Engineer: The target is TrbM/KikA/MpfK family conjugal transfer protein from Pseudomonas, possibly just one domain: MKFNRVIAGAMLAGLFALPMPSWADDPCEVTLCMWGAFNGVRPSECSSSYKKYFSIIKKKRGKIRWDQTADAREQYLSKCPTAEKDPINKIQSKFGKALG

The starting design is an 84-residue minibinder: QSKESVKNIFKPGYGNADEMIKAIKELIKEVNLSPEEKEAVRKKLKEIKKALEENPGNPRAQLKLLIELIQIKKALIAALKKQQ

In silico complex, binder last:
Amino acid sequence: MKFNRVIAGAMLAGLFALPMPSWADDPCEVTLCMWGAFNGVRPSECSSSYKKYFSIIKKKRGKIRWDQTADAREQYLSKCPTAEKDPINKIQSKFGKALG
Amino acid sequence: QSKESVKNIFKPGYGNADEMIKAIKELIKEVNLSPEEKEAVRKKLKEIKKALEENPGNPRAQLKLLIELIQIKKALIAALKKQQ
């Protein structure tokens, strides 16, 4: 039982031997992970999605423009065609102007 | 923060486990995997589906399981692109 899980994980990890960015690049994955965070659920599998979401920052003359940052984060989440507007709005109300 | 919030994780689209499992099964047919690797993926899919069905009121477990499905799908897509 446990040996089979390790073998399956090693096979899947071998399948994942291709270079992967340290950040998530799938807006649907990021939206799902940020929705979990809104609901108080932060599994370690979402770490790259948090890094992606919070790395979206708009600056002007070295200062963070929080309204533009929140807008850019919302636009990114909205790239997921199946993400619903109400969950995105709730995510943005809590995290859109935050660093983590 | 009611069942409606949890239902968004499982609605069609990024949270629909049945659609993701179906897509992964089709990808397995296209990727050059050994029979052992294909069976390992199929077994993992069965485990994830069973765990989702056994944890309907557990949003942490369900989120982790949906993310695992997304990661499997992404890895198969990446492998398919590599073999072209």

How does it sit?

Analyst: Every structure and outcome here is computed, and nothing is measured in an assay. The binder's fourth helix does most of the touching. Its Leu63 and Leu66 rest against target Leu32, Arg60 and Lys64 reach the target's Val41–Pro43 loop, and Gln71 and Lys74 make polar contacts with target Glu29. From the first helix, Ile9 meets target Leu32 and Trp35, and Tyr14 meets Thr31, Thr82 and Ala83.

Engineer: Does Arg60Tyr + Ala75Leu bind more tightly or more loosely?

Analyst: Neither, by prediction. In a shifted pose, Tyr60 adds target Pro43 to its Val41 contact, but Leu75 only grazes Ile7 and Leu15, where alanine nestled against Leu15 and Phe16. The starting design remains the parent, our best so far.

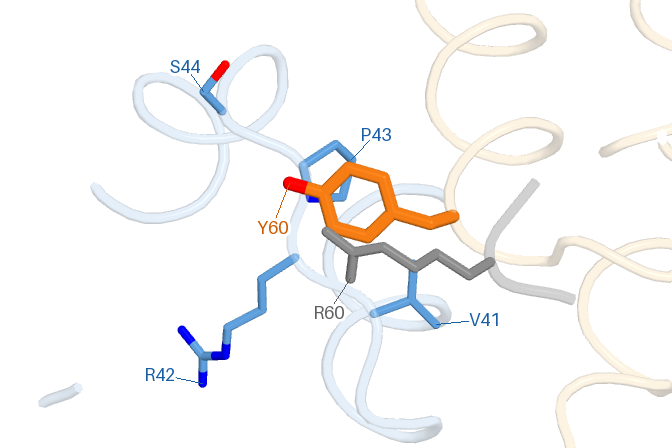
Arg60Tyr near target Val41 and Pro43, with the old side chain gray, the new one orange and target residues blue. Only one of the repeated predictions is pictured each time, with dashes for its possible hydrogen bonds; a bond that most other predictions lack is treated as absent in the text.

Engineer: I only have budget for improvements. Does Tyr14Phe qualify?

Analyst: It doesn't; predicted binding is flat. The ring keeps its neighbors, adds target Trp35 and forms a backbone hydrogen bond with Thr82. The tyrosine hydroxyl seems dispensable.

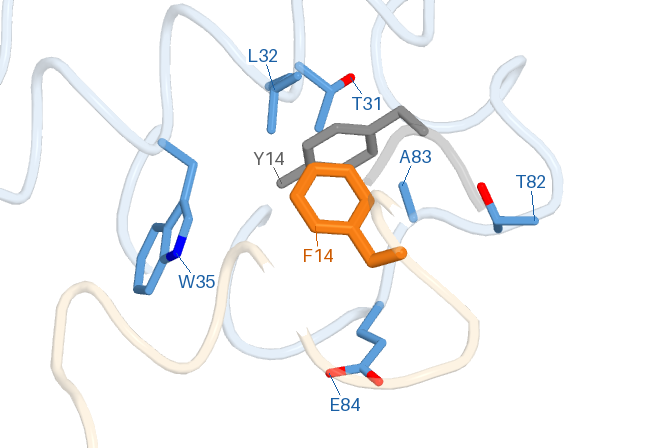
Tyr14Phe near target Thr31, Trp35 and Thr82, with the old binder laid onto the new pose.

Engineer: Would Val41Ile in the binder hurt or help?

Analyst: The modelled interaction stays about the same. This third-helix valine only brushes target Leu12, and isoleucine makes no consistent contact. The pose moves, costing contacts with target Trp35 and Cys33.

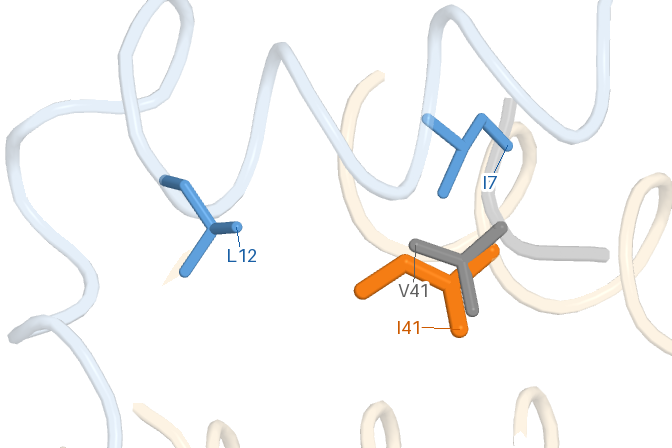
Binder Val41Ile with target Ile7 and Leu12.

Engineer: Does Ala40Leu make it stick better?

Analyst: No, it is expected to stay roughly level. The larger side chain loses alanine's contact with target Met11. As the binder shifts, its Ile9 gains a backbone hydrogen bond to Trp35, while Gln71 loses its bond to Glu29.

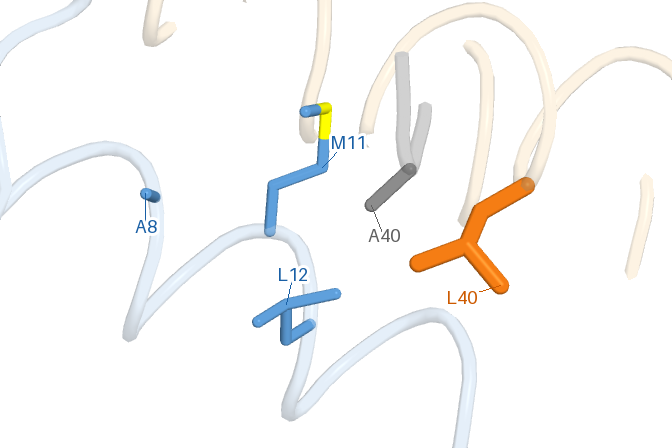
Ala40Leu with target Ala8, Met11 and Leu12.

Engineer: Is Gln71Arg tighter or looser?

Analyst: Tighter, in the prediction, so it becomes the parent. Glutamine hydrogen-bonded to target Glu29. Arginine forms a salt bridge with it, bonds to the Glu45 backbone and leans on Trp23. Length and positive charge probably suit this acidic spot. The pose adjusts, and binder Lys74 trades Glu29 for the Ser22 backbone.

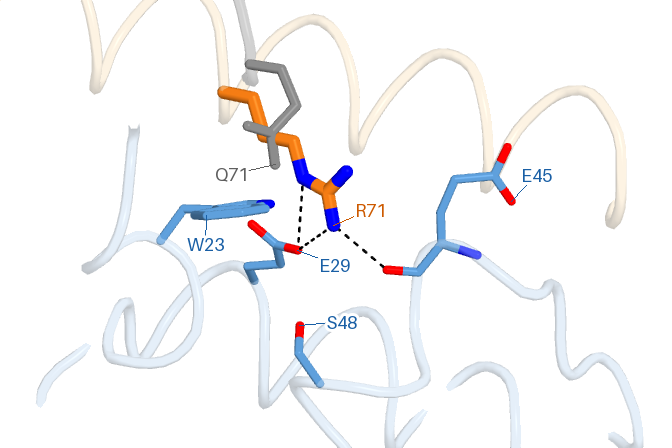
Gln71Arg with target Trp23, Glu29 and Glu45.

Engineer: Does Glu37Asp + Arg71Ile earn a place in the budget?

Analyst: It doesn't; predicted binding drops sharply, and the variant cannot be placed reliably. Isoleucine can supply neither arginine's salt bridge nor its side-chain hydrogen bond. Binder Glu37 only skimmed target Met11, so I suspect position 71, though the pair isn't separated.

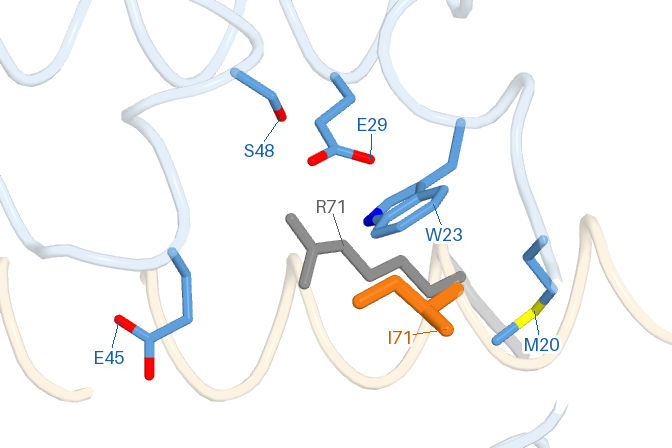
Arg71Ile near target Trp23, Glu29 and Glu45, with the variant laid onto the earlier design's pose.

Engineer: What does Gly13Lys + Leu63Ala do to the interaction?

Analyst: It likely hurts it badly. Leu63 fits against target Leu32, Val41 and Pro43, which alanine hardly reaches. Lys13 finds no lasting partner where glycine lightly touched Thr82 and Glu84. Lost hydrophobic packing is plausible, but the lysine may contribute.

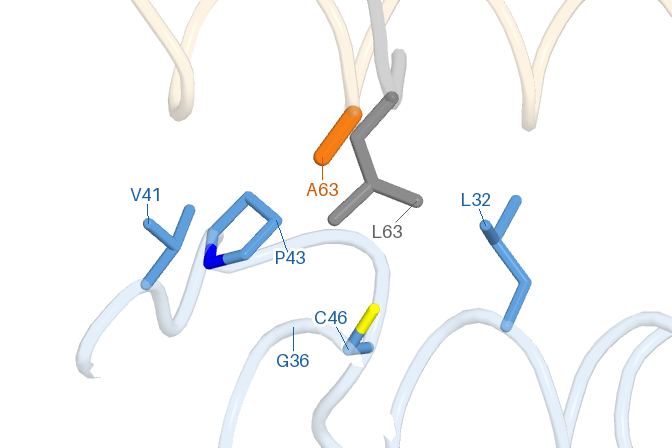
Leu63Ala with target Leu32, Val41 and Pro43.

Engineer: Does Glu68Gln + Lys74Arg improve its grip?

Analyst: Yes, computed binding improves, and both mutations enter the parent. In a shifted pose, Arg74 bonds to the backbone of target Trp23 instead of Ser22 and stays against Asp26. Position 68 has no regular contact either way. Removing its negative charge might help against an acidic surface, but the contacts don't settle the cause.

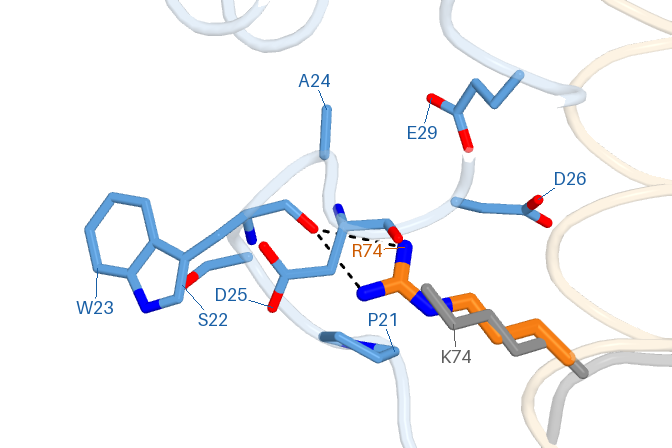
Lys74Arg with target Ser22, Trp23 and Asp26.

Engineer: Which way does Gly13Ala + Tyr14Phe move binding?

Analyst: Much tighter, by prediction, making this the new parent. Glycine scarcely reached target Thr82, whereas Ala13 tucks against Trp35 and Pro87. Phe14 keeps Leu32, gives up Ala83 and gains a backbone hydrogen bond to Thr82. Binder Pro12 now touches Pro87 and bonds backbone to backbone with Glu84. Since Tyr14Phe alone was neutral in an earlier parent, the added methyl group may be the driver, perhaps also by stiffening the backbone.

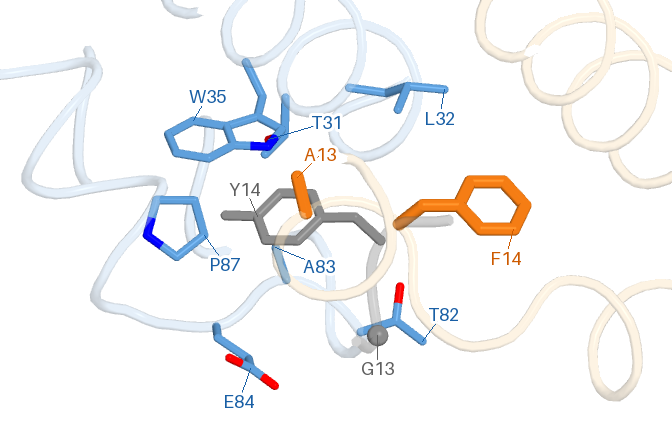
Gly13Ala + Tyr14Phe with target Leu32, Trp35, Thr82 and Pro87.

Engineer: Is Arg74Lys worth paying for?

Analyst: No, modelled binding is flat. In this parent, Arg74 forms salt bridges with target Asp26 and Glu29 and bonds to the Ala24 backbone. Lysine loses the bridges but bonds to the Ser22 backbone and lies against Trp23 and Asp26. Either basic residue seems to serve, which cautions against crediting Arg74 for the earlier gain.

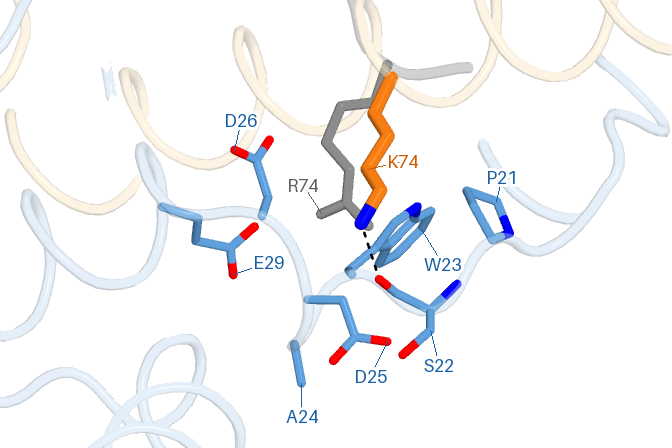
Arg74Lys with target Ser22, Ala24, Asp26 and Glu29.

Engineer: Does Lys82Ala harm or help the interaction?

Analyst: It probably stays the same. In this parent, the position near the end of the fourth helix has no stable target contact, and alanine adds none.

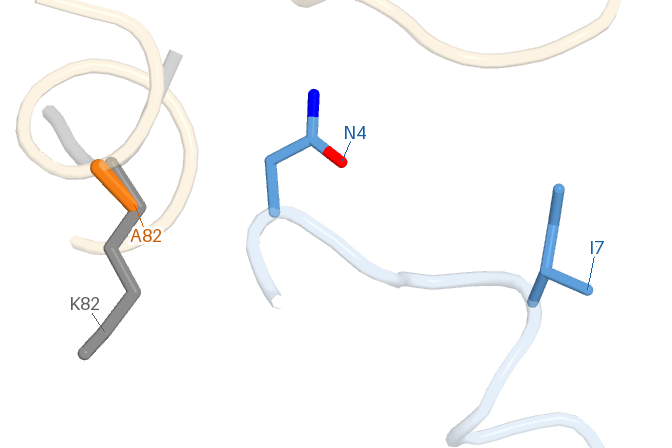
Lys82Ala with target Asn4 and Ile7.

Engineer: Does Pro59Leu + Arg71Val stick better?

Analyst: No, predicted binding is worse. Leu59 touches target Val41 as proline did. Val71 meets Phe16 but forfeits the Glu29 salt bridge and Glu45 backbone bond, and the shifted pose pulls binder Leu63 off Val41. Both variants with a hydrophobic residue at 71 fall back, suggesting the polar contacts matter, though each carries a second mutation.

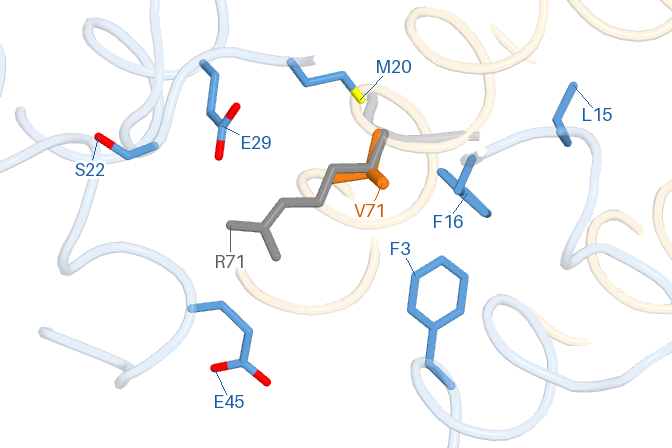
Arg71Val with target Phe16, Glu29 and Glu45.

Engineer: Is Phe10Tyr + Arg60Trp tighter or looser?

Analyst: Neither; it is expected to bind about as well. Tyr10 keeps phenylalanine's contact with target Leu32. Trp60 adds Arg42 to Val41 and Pro43, while binder Leu66 loses Leu32. Extra aromatic surface on that loop again brings no net gain.

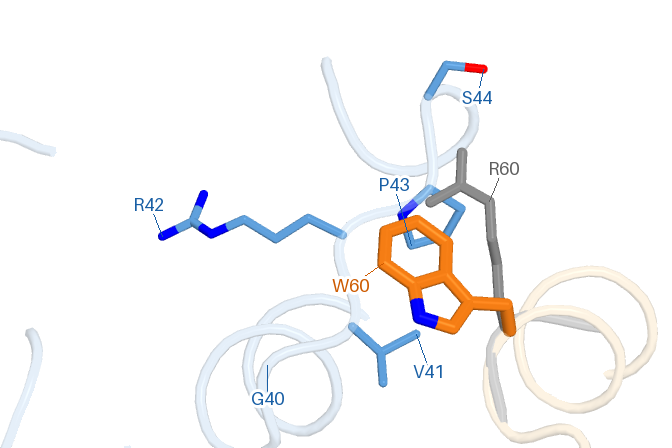
Arg60Trp with target Val41, Arg42 and Pro43.

Engineer: Does Phe10His + Lys64Asn qualify for the budget?

Analyst: It doesn't; computed binding falls steeply. His10 loses target Leu32, and Asn64 keeps Pro43 but loses Glu45. The pose shifts, undoing binder Pro12's contacts with Glu84 and Pro87 and Ala13's with Trp35. A smaller, more polar ring may unseat the first helix, or the lysine's reach and charge may be missed.

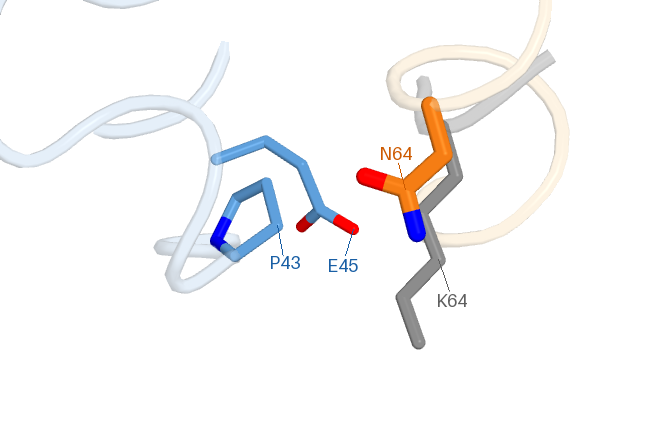
Lys64Asn with target Pro43 and Glu45.

Engineer: Would Ile9His + Phe10Trp hurt or help?

Analyst: The prediction is about unchanged. His9 retains the hydrogen bond to target Trp35, which uses the binder's backbone and so needs no particular side chain. Trp10 spreads from Leu32 onto Trp35, Gly36 and Val41, but binder Leu66 loses Leu32. More contact needn't mean a better design.

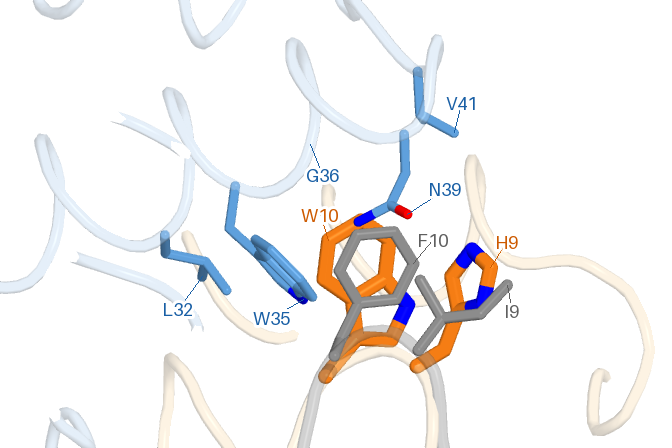
Ile9His + Phe10Trp with target Leu32, Trp35, Gly36 and Val41.

Engineer: Does Phe14Leu make it stick better?

Analyst: No, predicted binding stays roughly where it was. Leucine preserves both the contact with target Leu32 and the backbone bond to Thr82, so a ring appears unnecessary.

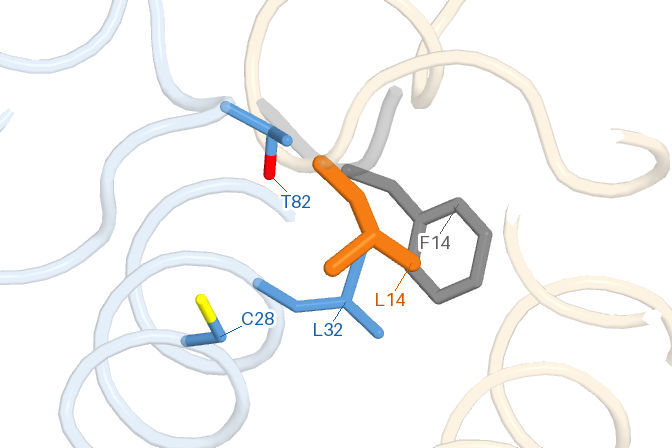
Phe14Leu with target Cys28, Leu32 and Thr82.

Engineer: Which design is best overall?

Analyst: The one carrying Gly13Ala + Tyr14Phe + Glu68Gln + Gln71Arg + Lys74Arg. It is predicted to bind far better than the start, with a confidently modelled interface.

Its sequence is: QSKESVKNIFKPAFGNADEMIKAIKELIKEVNLSPEEKEAVRKKLKEIKKALEENPGNPRAQLKLLIQLIRIKRALIAALKKQQ

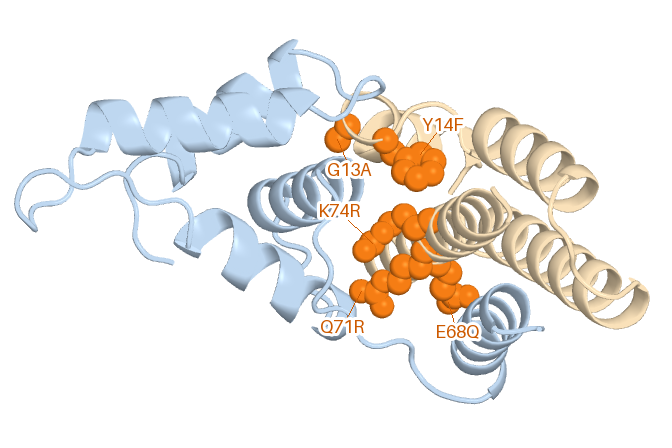
The whole final complex, with the target pale blue, the binder pale orange and side chains that differ from the start as orange spheres.

Engineer: So what does this target want from a binder?

Analyst: The predictions favor hydrophobic cover over target Leu32 and the Val41–Pro43 loop, from binder Leu63, Leu66 and a large aromatic at 10. They favor alanine at 13, against target Trp35 and Pro87, and phenylalanine or leucine at 14, with this stretch making backbone bonds to Thr82 and Glu84.

Around target Glu29, Asp26 and Glu45 they favor positive charge: arginine at 71, the one mutation that helps when tested alone, arginine or lysine at 74, and probably lysine at 64 and glutamine at 68.

Avoid hydrophobic residues at 71 and be wary of Ala63, Lys13, His10 and Asn64, although all that evidence comes from paired mutations. Extra bulk at binder positions 40, 41 and 60 shows no predicted benefit.